# Editing a minibinder against an Aha1-like domain

The target is the Activator of Hsp90 ATPase homologue 1/2-like C-terminal domain-containing protein from Ktedonobacteria.

Target sequence: MDKIADKIEREISIQAPIATVWEVITKPEYISQWFGSQVEIDVRQGGKGRLVWGENVEASLEIVAVEKPYRFSFLWVAPDEETRATHQQTLVEFKLIENNDETKVCLTESGFEKLEITAEQKATLIVNHTSGWGEFLSNLQRCAQNISTKA

Starting minibinder: SINLDPEELKEGSWENQQILLSALKRLIRAGEPIDSPEFQKALEAAIVFVKHNQDKRDDYSYLFNLVEKILAQ

Co-folded model of the target and the binder:
């Protein structure tokens, strides 16, 4: 039986110092720019967060790790109808690595195999989240690089 | 449901897709008839999005596929 690929992995390079990228990823005023949402978040281990995009689209976060400037992770109930009503969570993790004058950002989302949804719903969810992370990471890169060039 | 202005939601973005998906999927879950005013309002906004963003079909494939499935009925 083939192993199910139930994990999203994305990697980008940002031409900005790791400290700048860390601030962009973790500070509410920057999160609102790259996620495109209203943000309430207590960025510390065990802290809670809430993201609100347009009407009836929202997510809740439970902060798991804050290891400045290398690792930020949270469990979240994404806004998808398939998981929202039952408060089912996946794990999102940002890992930052210095590479010369750049910062490599490794994004993963995992735990889809534990969701109590159909296989078809899970496959659709993974495709949708993969596309969304592409858009958010592009925004994050732009945000961090704009701050770095003005400094 | 109430504030589904097609012109405000037509630009391709994850946010606009999610607003439209949420509206359509809530109506489907509630068993709302496809020909009801509420369903048609959400469907109209979603159709405008799909027509406006055809060059980005892969980025928004969930909404594209859902709209096509509804229209095939």
């Amino acid at each position: 039986m083939d192993k199910i690929a139930d994990k999203i992995e994305r990697e980008i390079s940002i031409q900005a110092p790791i400290a700048t990228v860390w601030e962009v990823i973790t500070k509410p005023e920057y999160i609102s720019q790259w996620f495109g949402s209203q943000v309430e978040i207590d960025v510390r281990q065990g802290g809670k967060g809430r993201l609100v995009w347009g009407e009836n689209v929202e997510a809740s976060l439970e902060i798991v790790a804050v290891e400045k400037p290398y690792r930020f992770s949270f469990l979240w109930v994404a806004p998808d109808e398939e998981t929202r009503a039952t408060h089912q969570q996946t794990l999102v993790e940002f890992k930052l690595i210095e590479n010369n004058d750049e910062t490599k950002v490794c994004l993963t989302e995992s735990g889809f195999e534990k969701l109590e949804i159909t296989a078809e719903q899970k496959a659709t969810l993974i495709v949708n989240h993969t596309s969304g992370w592409g858009e958010f990471l592009s925004n994050l890169q732009r945000c961090a690089q704009n701050i770095s060039t003005k400094a | 449901s109430i504030n589904l202005d097609p012109e405000e939601l037509k630009e391709g973005s994850w946010e606009n897709q999610q607003i439209l998906l949420s509206a359509l999927k809530r109506l489907i879950r509630a068993g709302e008839p496809i020909d009801s005013p509420e369903f048609q309002k959400a469907l109209e906004a979603a159709i405008v999005f799909v027509k406006h963003n055809q060059d980005k079909r892969d980025d928004y494939s969930y909404l594209f596929n859902l709209v096509e499935k509804i229209l095939a009925q």

Every structure and outcome here is a computed prediction, not a laboratory measurement.

## Around the target's Glu81 and Trp53

Trial 1 combines R26T, R29K and Y62R. Binder Arg26 rests against target Glu81, with which binder Arg29 forms a salt bridge. Binder Tyr62 hydrogen-bonds to target Glu82 and lies against Thr124 and Asn128. Do these edits compromise recognition of the target?

Prediction: Yes, recognition is compromised. The edited binder cannot be placed reliably on the target, so no contacts explain the decline. The starting design remains the parent sequence, the best so far and the base for the next edit.

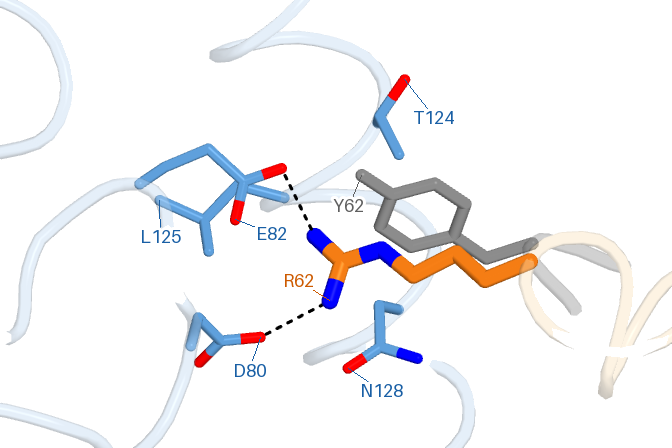
Y62R beside target Glu82, Thr124 and Asn128, with the old side chain gray, the new one orange and target residues blue. Only one of the repeated predictions is pictured each time, with dashes for its possible hydrogen bonds; the description keeps to bonds found in a majority of the models.

Trial 2 makes E15P near the start of the binder's second helix, where Glu15 touches target Trp53. If we introduce it, should we expect the binder to improve?

Prediction: Yes, a large improvement is expected. Pro15 still touches target Trp53, so the contacts alone do not explain the gain. Proline may steady the helix's first turn, and it removes a negative charge facing an acidic target. E15P joins the parent sequence.

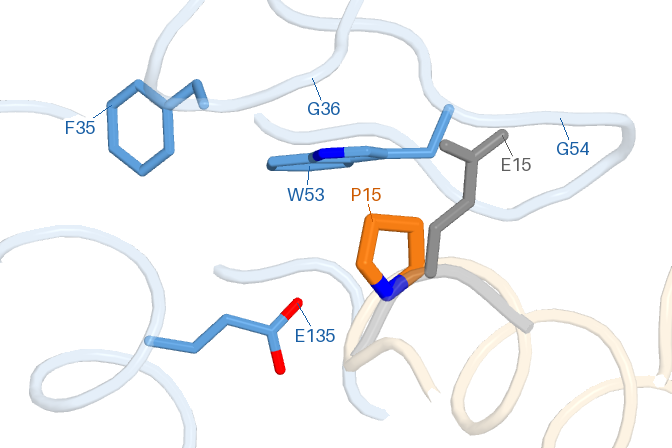
E15P near target Phe35, Trp53 and Gly54.

Trial 3 makes R26Y, R29N and Y62N. Both binder arginines now form salt bridges with target Glu81, while binder Tyr62 meets target Glu82, Thr124 and Asn128. Is this set likely to strengthen binding?

Prediction: No, it is probably neutral, and the parent sequence stays. Binder Tyr26 only grazes Glu81, Asn29 has no stable partner, and Ser22 loses its hydrogen bond to Glu81. Two new contacts may compensate: binder Asn62 bonds to the backbone of target Thr124, and binder Gln18 touches target Val57.

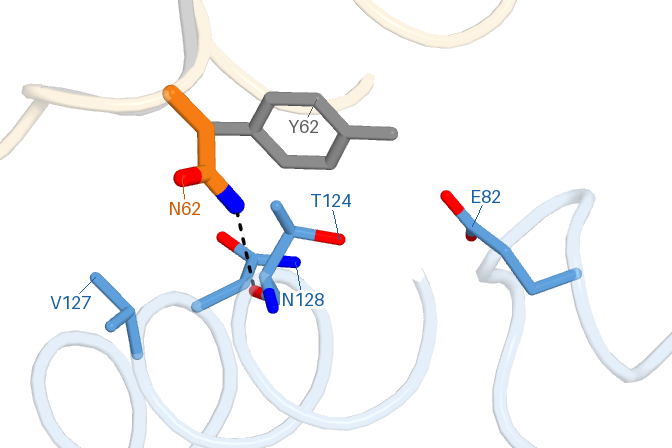
Y62N beside target Glu82, Thr124 and Asn128.

Trial 4 makes W14E, P15Y and Q18L. Binder Trp14 nestles among target Trp53, Pro79, Gly132 and Phe136. Binder Pro15 touches Trp53, and binder Gln18 hydrogen-bonds to target Asn128. True or false: the binder is no longer predicted to bind as well as the parent sequence.

Prediction: True, it binds far less well. No dependable bound arrangement emerges. Putting a charge into a largely nonpolar pocket is a plausible cause, though the three edits cannot be separated.

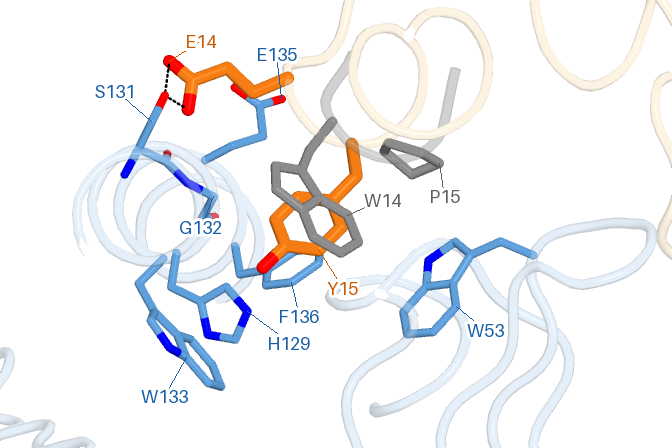
W14E and P15Y near target Trp53, Gly132 and Phe136.

## Along the target helix bearing Asn128

Trial 5 makes Q18M alone, replacing the binder amide that hydrogen-bonds to target Asn128. How would you describe its expected impact on binding?

Prediction: Negligible, most likely. Binder Met18 settles against target Pro79 and Asp80, apparently trading a hydrogen bond for packing of similar worth. The edit is not kept.

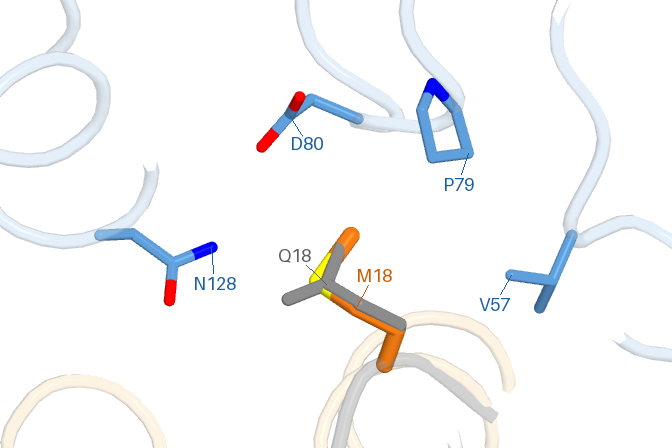
Q18M among target Val57, Pro79, Asp80 and Asn128.

Trial 6 makes Q17F next door, where binder Gln17 also hydrogen-bonds to target Asn128. Does this give better predicted affinity than the parent sequence has?

Prediction: No, poorer affinity. Binder Phe17 lies against Asn128, but its neighbors Gln18 and Tyr62 lose their contacts with that residue, and Tyr62 also loses its bond to target Glu82. In this setting, the ring seems to disturb a polar network.

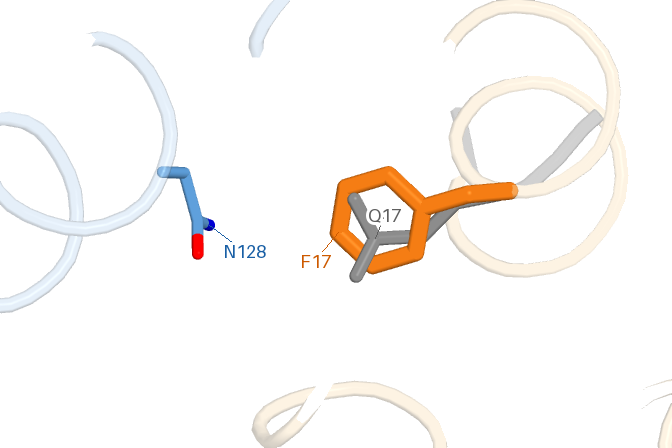
Q17F beside target Asn128.

Trial 7 makes S61M in the binder's fourth helix, where Ser61 just brushes target Val127. Does it compromise recognition of the target?

Prediction: Yes, recognition suffers. Binder Met61 makes fuller contact with Val127, a reasonable nonpolar pairing, so the contacts leave the decline unexplained.

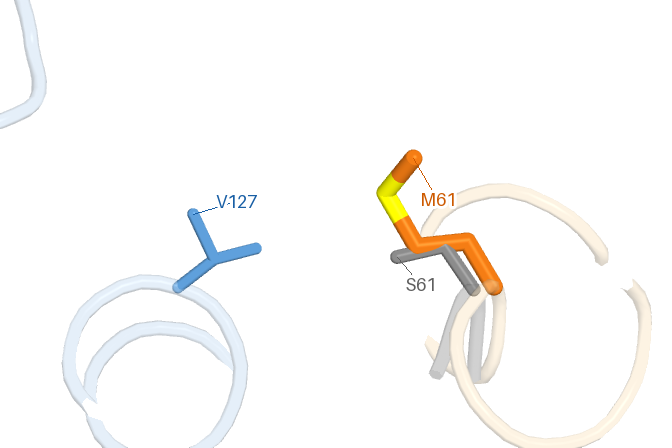
S61M beside target Val127.

Trial 8 combines Q17F, I34K and Y62E. Binder Gln17 bonds to target Asn128, binder Ile34 sits in a loop with no lasting target contact, and binder Tyr62 spans target Glu82, Thr124 and Asn128. If we introduce all three, should we expect improvement?

Prediction: Yes, improvement is expected, and all three enter the parent sequence. Binder Phe17 rests on target Asn128, while binder Glu62 hydrogen-bonds to it and touches Thr124, despite the like charge of target Glu82 nearby. Binder Gln18 loses its Asn128 bond, and binder Ser22 gains packing against target Glu81. Since Q17F alone hurts, its companions matter. Perhaps Glu62 supplies the hydrogen bond that phenylalanine cannot, though Lys34 may contribute too.

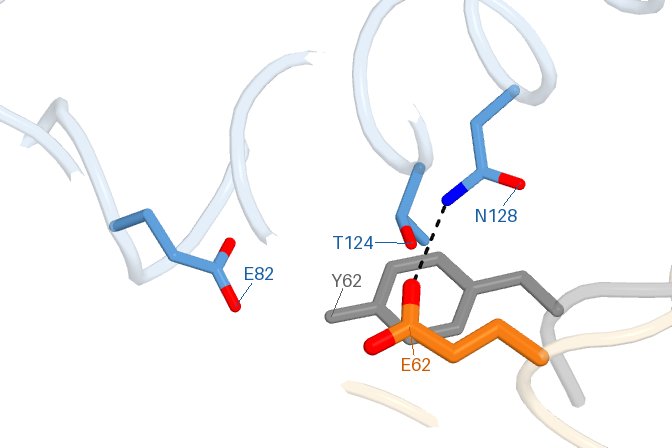
Y62E among target Glu82, Thr124 and Asn128.

## The acidic loop and its surroundings

Trial 9 makes R26Y alone. Binder Arg26 lies against target Asn56 and Glu81, close to the positive charge of target Arg84. Is the edit likely to strengthen binding?

Prediction: No, it probably weakens it. Binder Tyr26 scarcely reaches Glu81, and binder Ser22 loses its hold on that residue, although Arg29 gains packing there. Arginine's flexible, positive side chain may suit this acidic loop better. R26Y was part of a neutral set in trial 3, so its cost may depend on context.

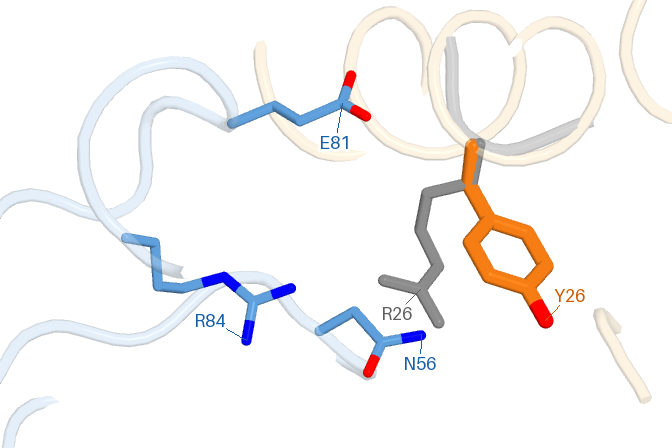
R26Y near target Asn56, Glu81 and Arg84.

Trial 10 makes K25E, R26K and D58E. Binder Lys25 touches target Glu81 and forms a salt bridge with Glu82. Binder Arg26 meets target Asn56 and Glu81, and binder Asp58 grazes target Ser131. True or false: predicted binding now falls short of the parent sequence's.

Prediction: True, by a wide margin. Binder Glu25 loses the salt bridge and puts a negative charge beside Glu81, while binder Lys26 pairs with target Glu55. A few contacts form elsewhere, but binder Ser22 and Tyr60 lose their bonds to target Glu81 and Glu135, respectively. Charge repulsion is a likely contributor, though it is not isolated here.

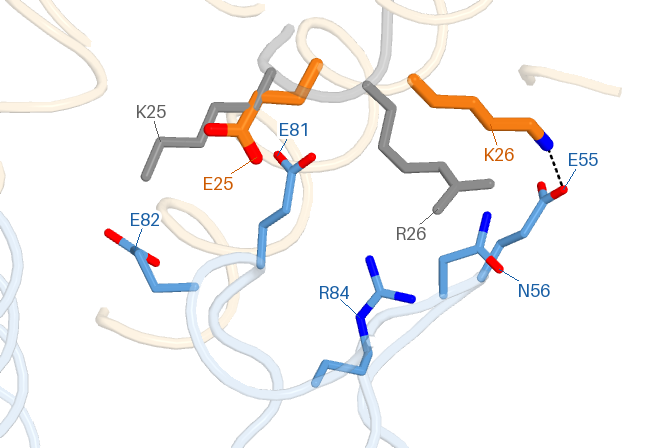
R26K and K25E near target Glu55, Glu81 and Glu82.

Trial 11 makes S13H, F17K and Q18S. Binder Ser13, in a loop, brushes target Glu135. Binder Phe17 rests on target Asn128, and binder Gln18 now bonds to target Asp80. How would you describe the expected impact on binding?

Prediction: Strongly negative, most likely. The binder shifts position: its His13 meets target Trp53, while its Lys17 and Ser18 bond to target Ser131 and Asn128, respectively. Binder Ser22 and Arg26 both let go of target Glu81, which may cost more than the new bonds repay.

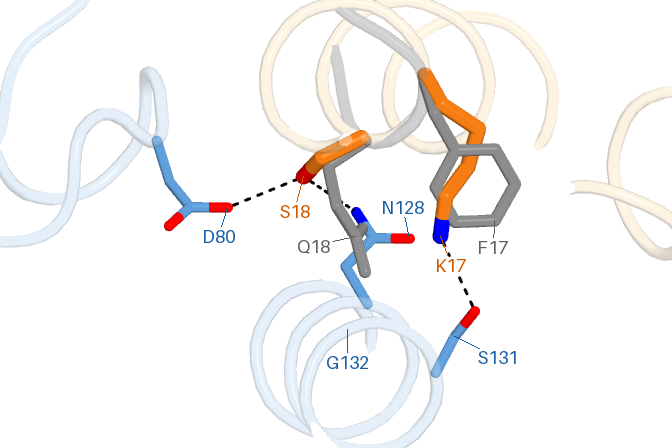
Q18S and F17K near target Asp80, Asn128 and Ser131, with the old binder laid onto the new pose.

## The pocket between Trp53 and Phe136 of the target

Trial 12 makes I2H, W14M and R26H. Binder Ile2 skims target Glu55, binder Trp14 occupies the target pocket of Trp53, Pro79, Gly132 and Phe136, and binder Arg26 touches target Asn56 and Glu81. Do these edits give better predicted affinity than the parent sequence has?

Prediction: No, far poorer affinity. Binder Met14 keeps the Gly132 and Phe136 side of the pocket but misses Trp53 and Pro79. Binder His2 remains peripheral, and His26 bonds to Glu81 through its backbone. Binder Ile19 loses target Val57, and binder Ser22 loses Glu81. Damage at the pocket and the loop may add up.

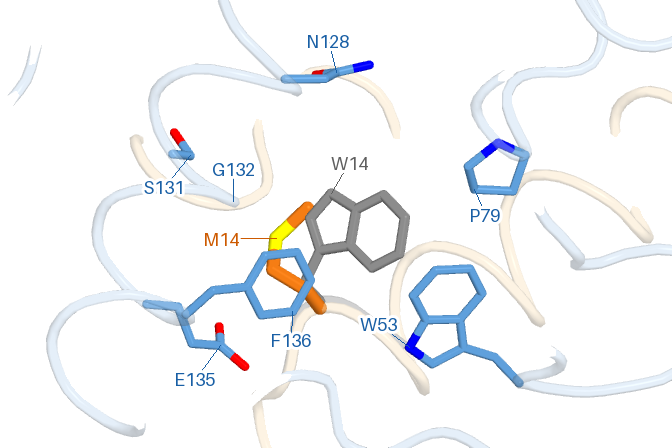
W14M among target Trp53, Pro79, Gly132 and Phe136.

Trial 13 makes W14Q alone, replacing the same pocket-filling binder tryptophan, whose backbone also bonds to target Glu135. Does it compromise recognition of the target?

Prediction: Yes, recognition is compromised. Binder Gln14 keeps the backbone bond but, like methionine, misses target Trp53 and Pro79. Binder Ile19 again loses target Val57, while binder Pro15 picks up target Gly36. The broad indole ring seems to span the pocket in a way these narrower side chains cannot.

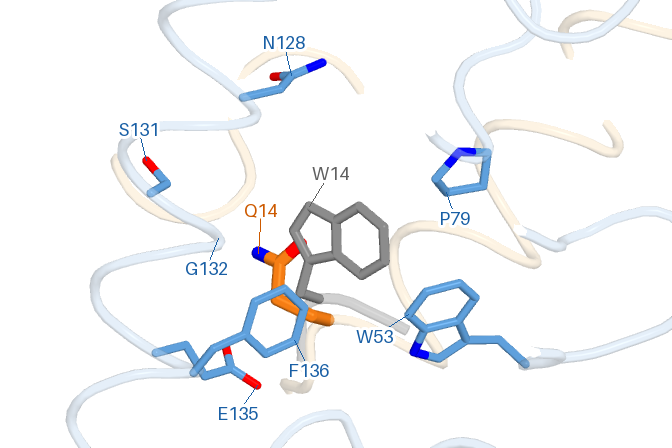
W14Q among target Trp53, Pro79, Glu135 and Phe136.

## The face of the binder's second helix

Trial 14 makes S22W. Binder Ser22 sits against target Glu81 and hydrogen-bonds to it. If we introduce tryptophan, should we expect the binder to improve?

Prediction: No, expect a steep decline. Binder Trp22 lies against target Asn56 instead, and binder Arg26 loses both Asn56 and Glu81, although Arg29 gains packing on Glu81. The bulky ring probably displaces its neighbor as well as forfeiting serine's bond.

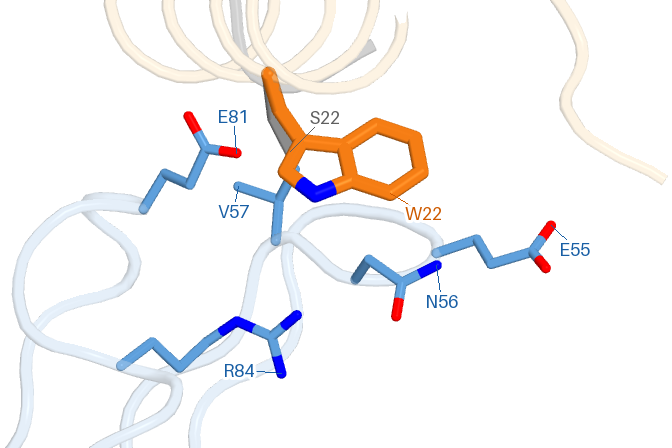
S22W near target Asn56, Glu81 and Arg84.

Trial 15 makes K25Y. Binder Lys25 runs along target Glu81 and forms a salt bridge with Glu82. Is tyrosine likely to strengthen binding?

Prediction: No, it probably weakens it greatly. Binder Tyr25 still touches Glu81, but the salt bridge is gone, and binder Ser22 and Arg26 no longer press against Glu81. Together with trial 10, this suggests that the positive charge matters here.

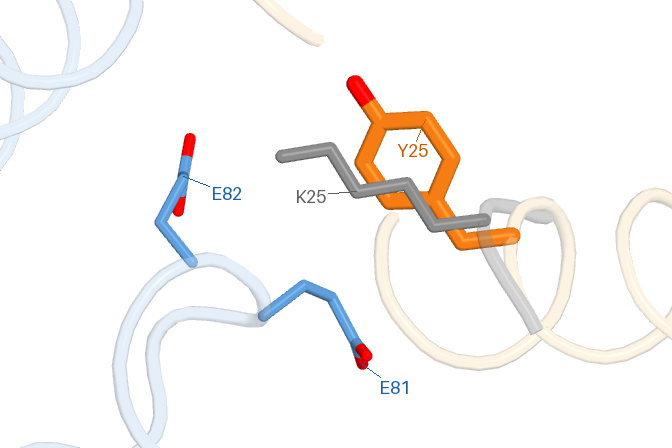
K25Y beside target Glu81 and Glu82.

Trial 16 makes F17Y, L21N and D58F. Binder Phe17 rests on target Asn128, which binder Leu21 only skims, and binder Asp58 grazes target Ser131. True or false: the binder is no longer expected to bind as well as the parent sequence.

Prediction: True, it binds much less well. Binder Tyr17 adds a hydrogen bond to Asn128 and binder Gln18 reaches target Pro79, while Asn21 and Phe58 of the binder find no consistent partner. These contacts do not account for the drop. Replacing helix-friendly leucine with asparagine might unsettle the binder itself.

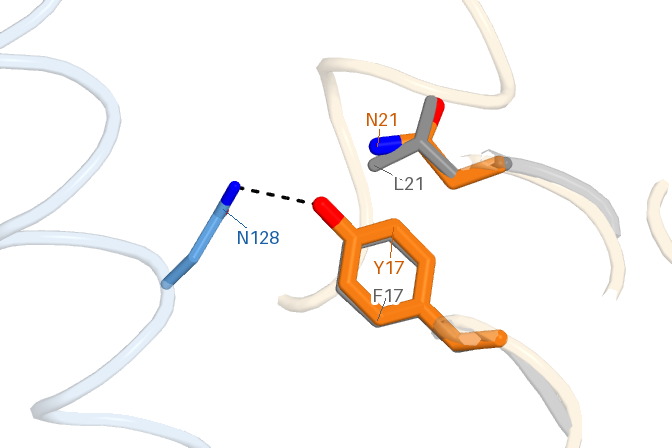
F17Y and L21N beside target Asn128.

## The interface as a whole

The best design carries E15P, Q17F, I34K and Y62E. It is predicted to be far better than the start, with a confidently modelled interface.

Final sequence: SINLDPEELKEGSWPNFQILLSALKRLIRAGEPKDSPEFQKALEAAIVFVKHNQDKRDDYSELFNLVEKILAQ

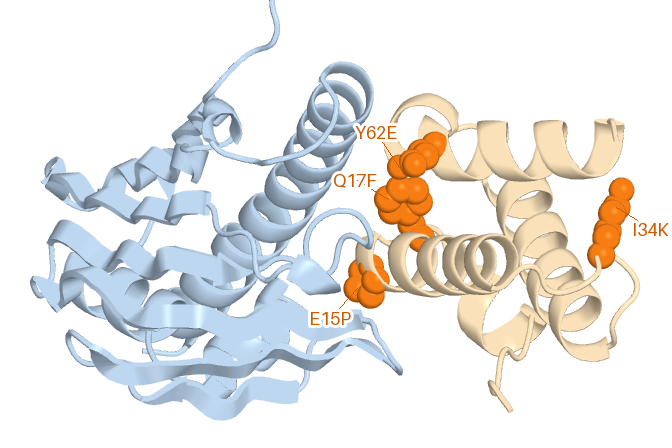
The final complex, with the target pale blue, the binder pale orange and side chains that differ from the start as orange spheres.

The predictions favor tryptophan at binder position 14, spanning target Trp53, Pro79, Gly132 and Phe136. Beside it they favor proline at 15, the only edit that helps on its own. Facing target Glu81 and Glu82, they favor a small hydrogen-bonding serine at 22, a positive lysine at 25 and, less firmly, arginine at 26. Binder Arg29 adds a salt bridge but is never edited alone. Around target Asn128, binder Phe17 and Glu62 are favored as part of a set with Lys34, while position 18 tolerates methionine in an earlier parent sequence.

They argue against narrower side chains at 14, bulk at 22 and loss of the positive charge at 25. They also caution against judging an edit by the contact it adds: methionine at 61 gains packing and still lowers predicted binding.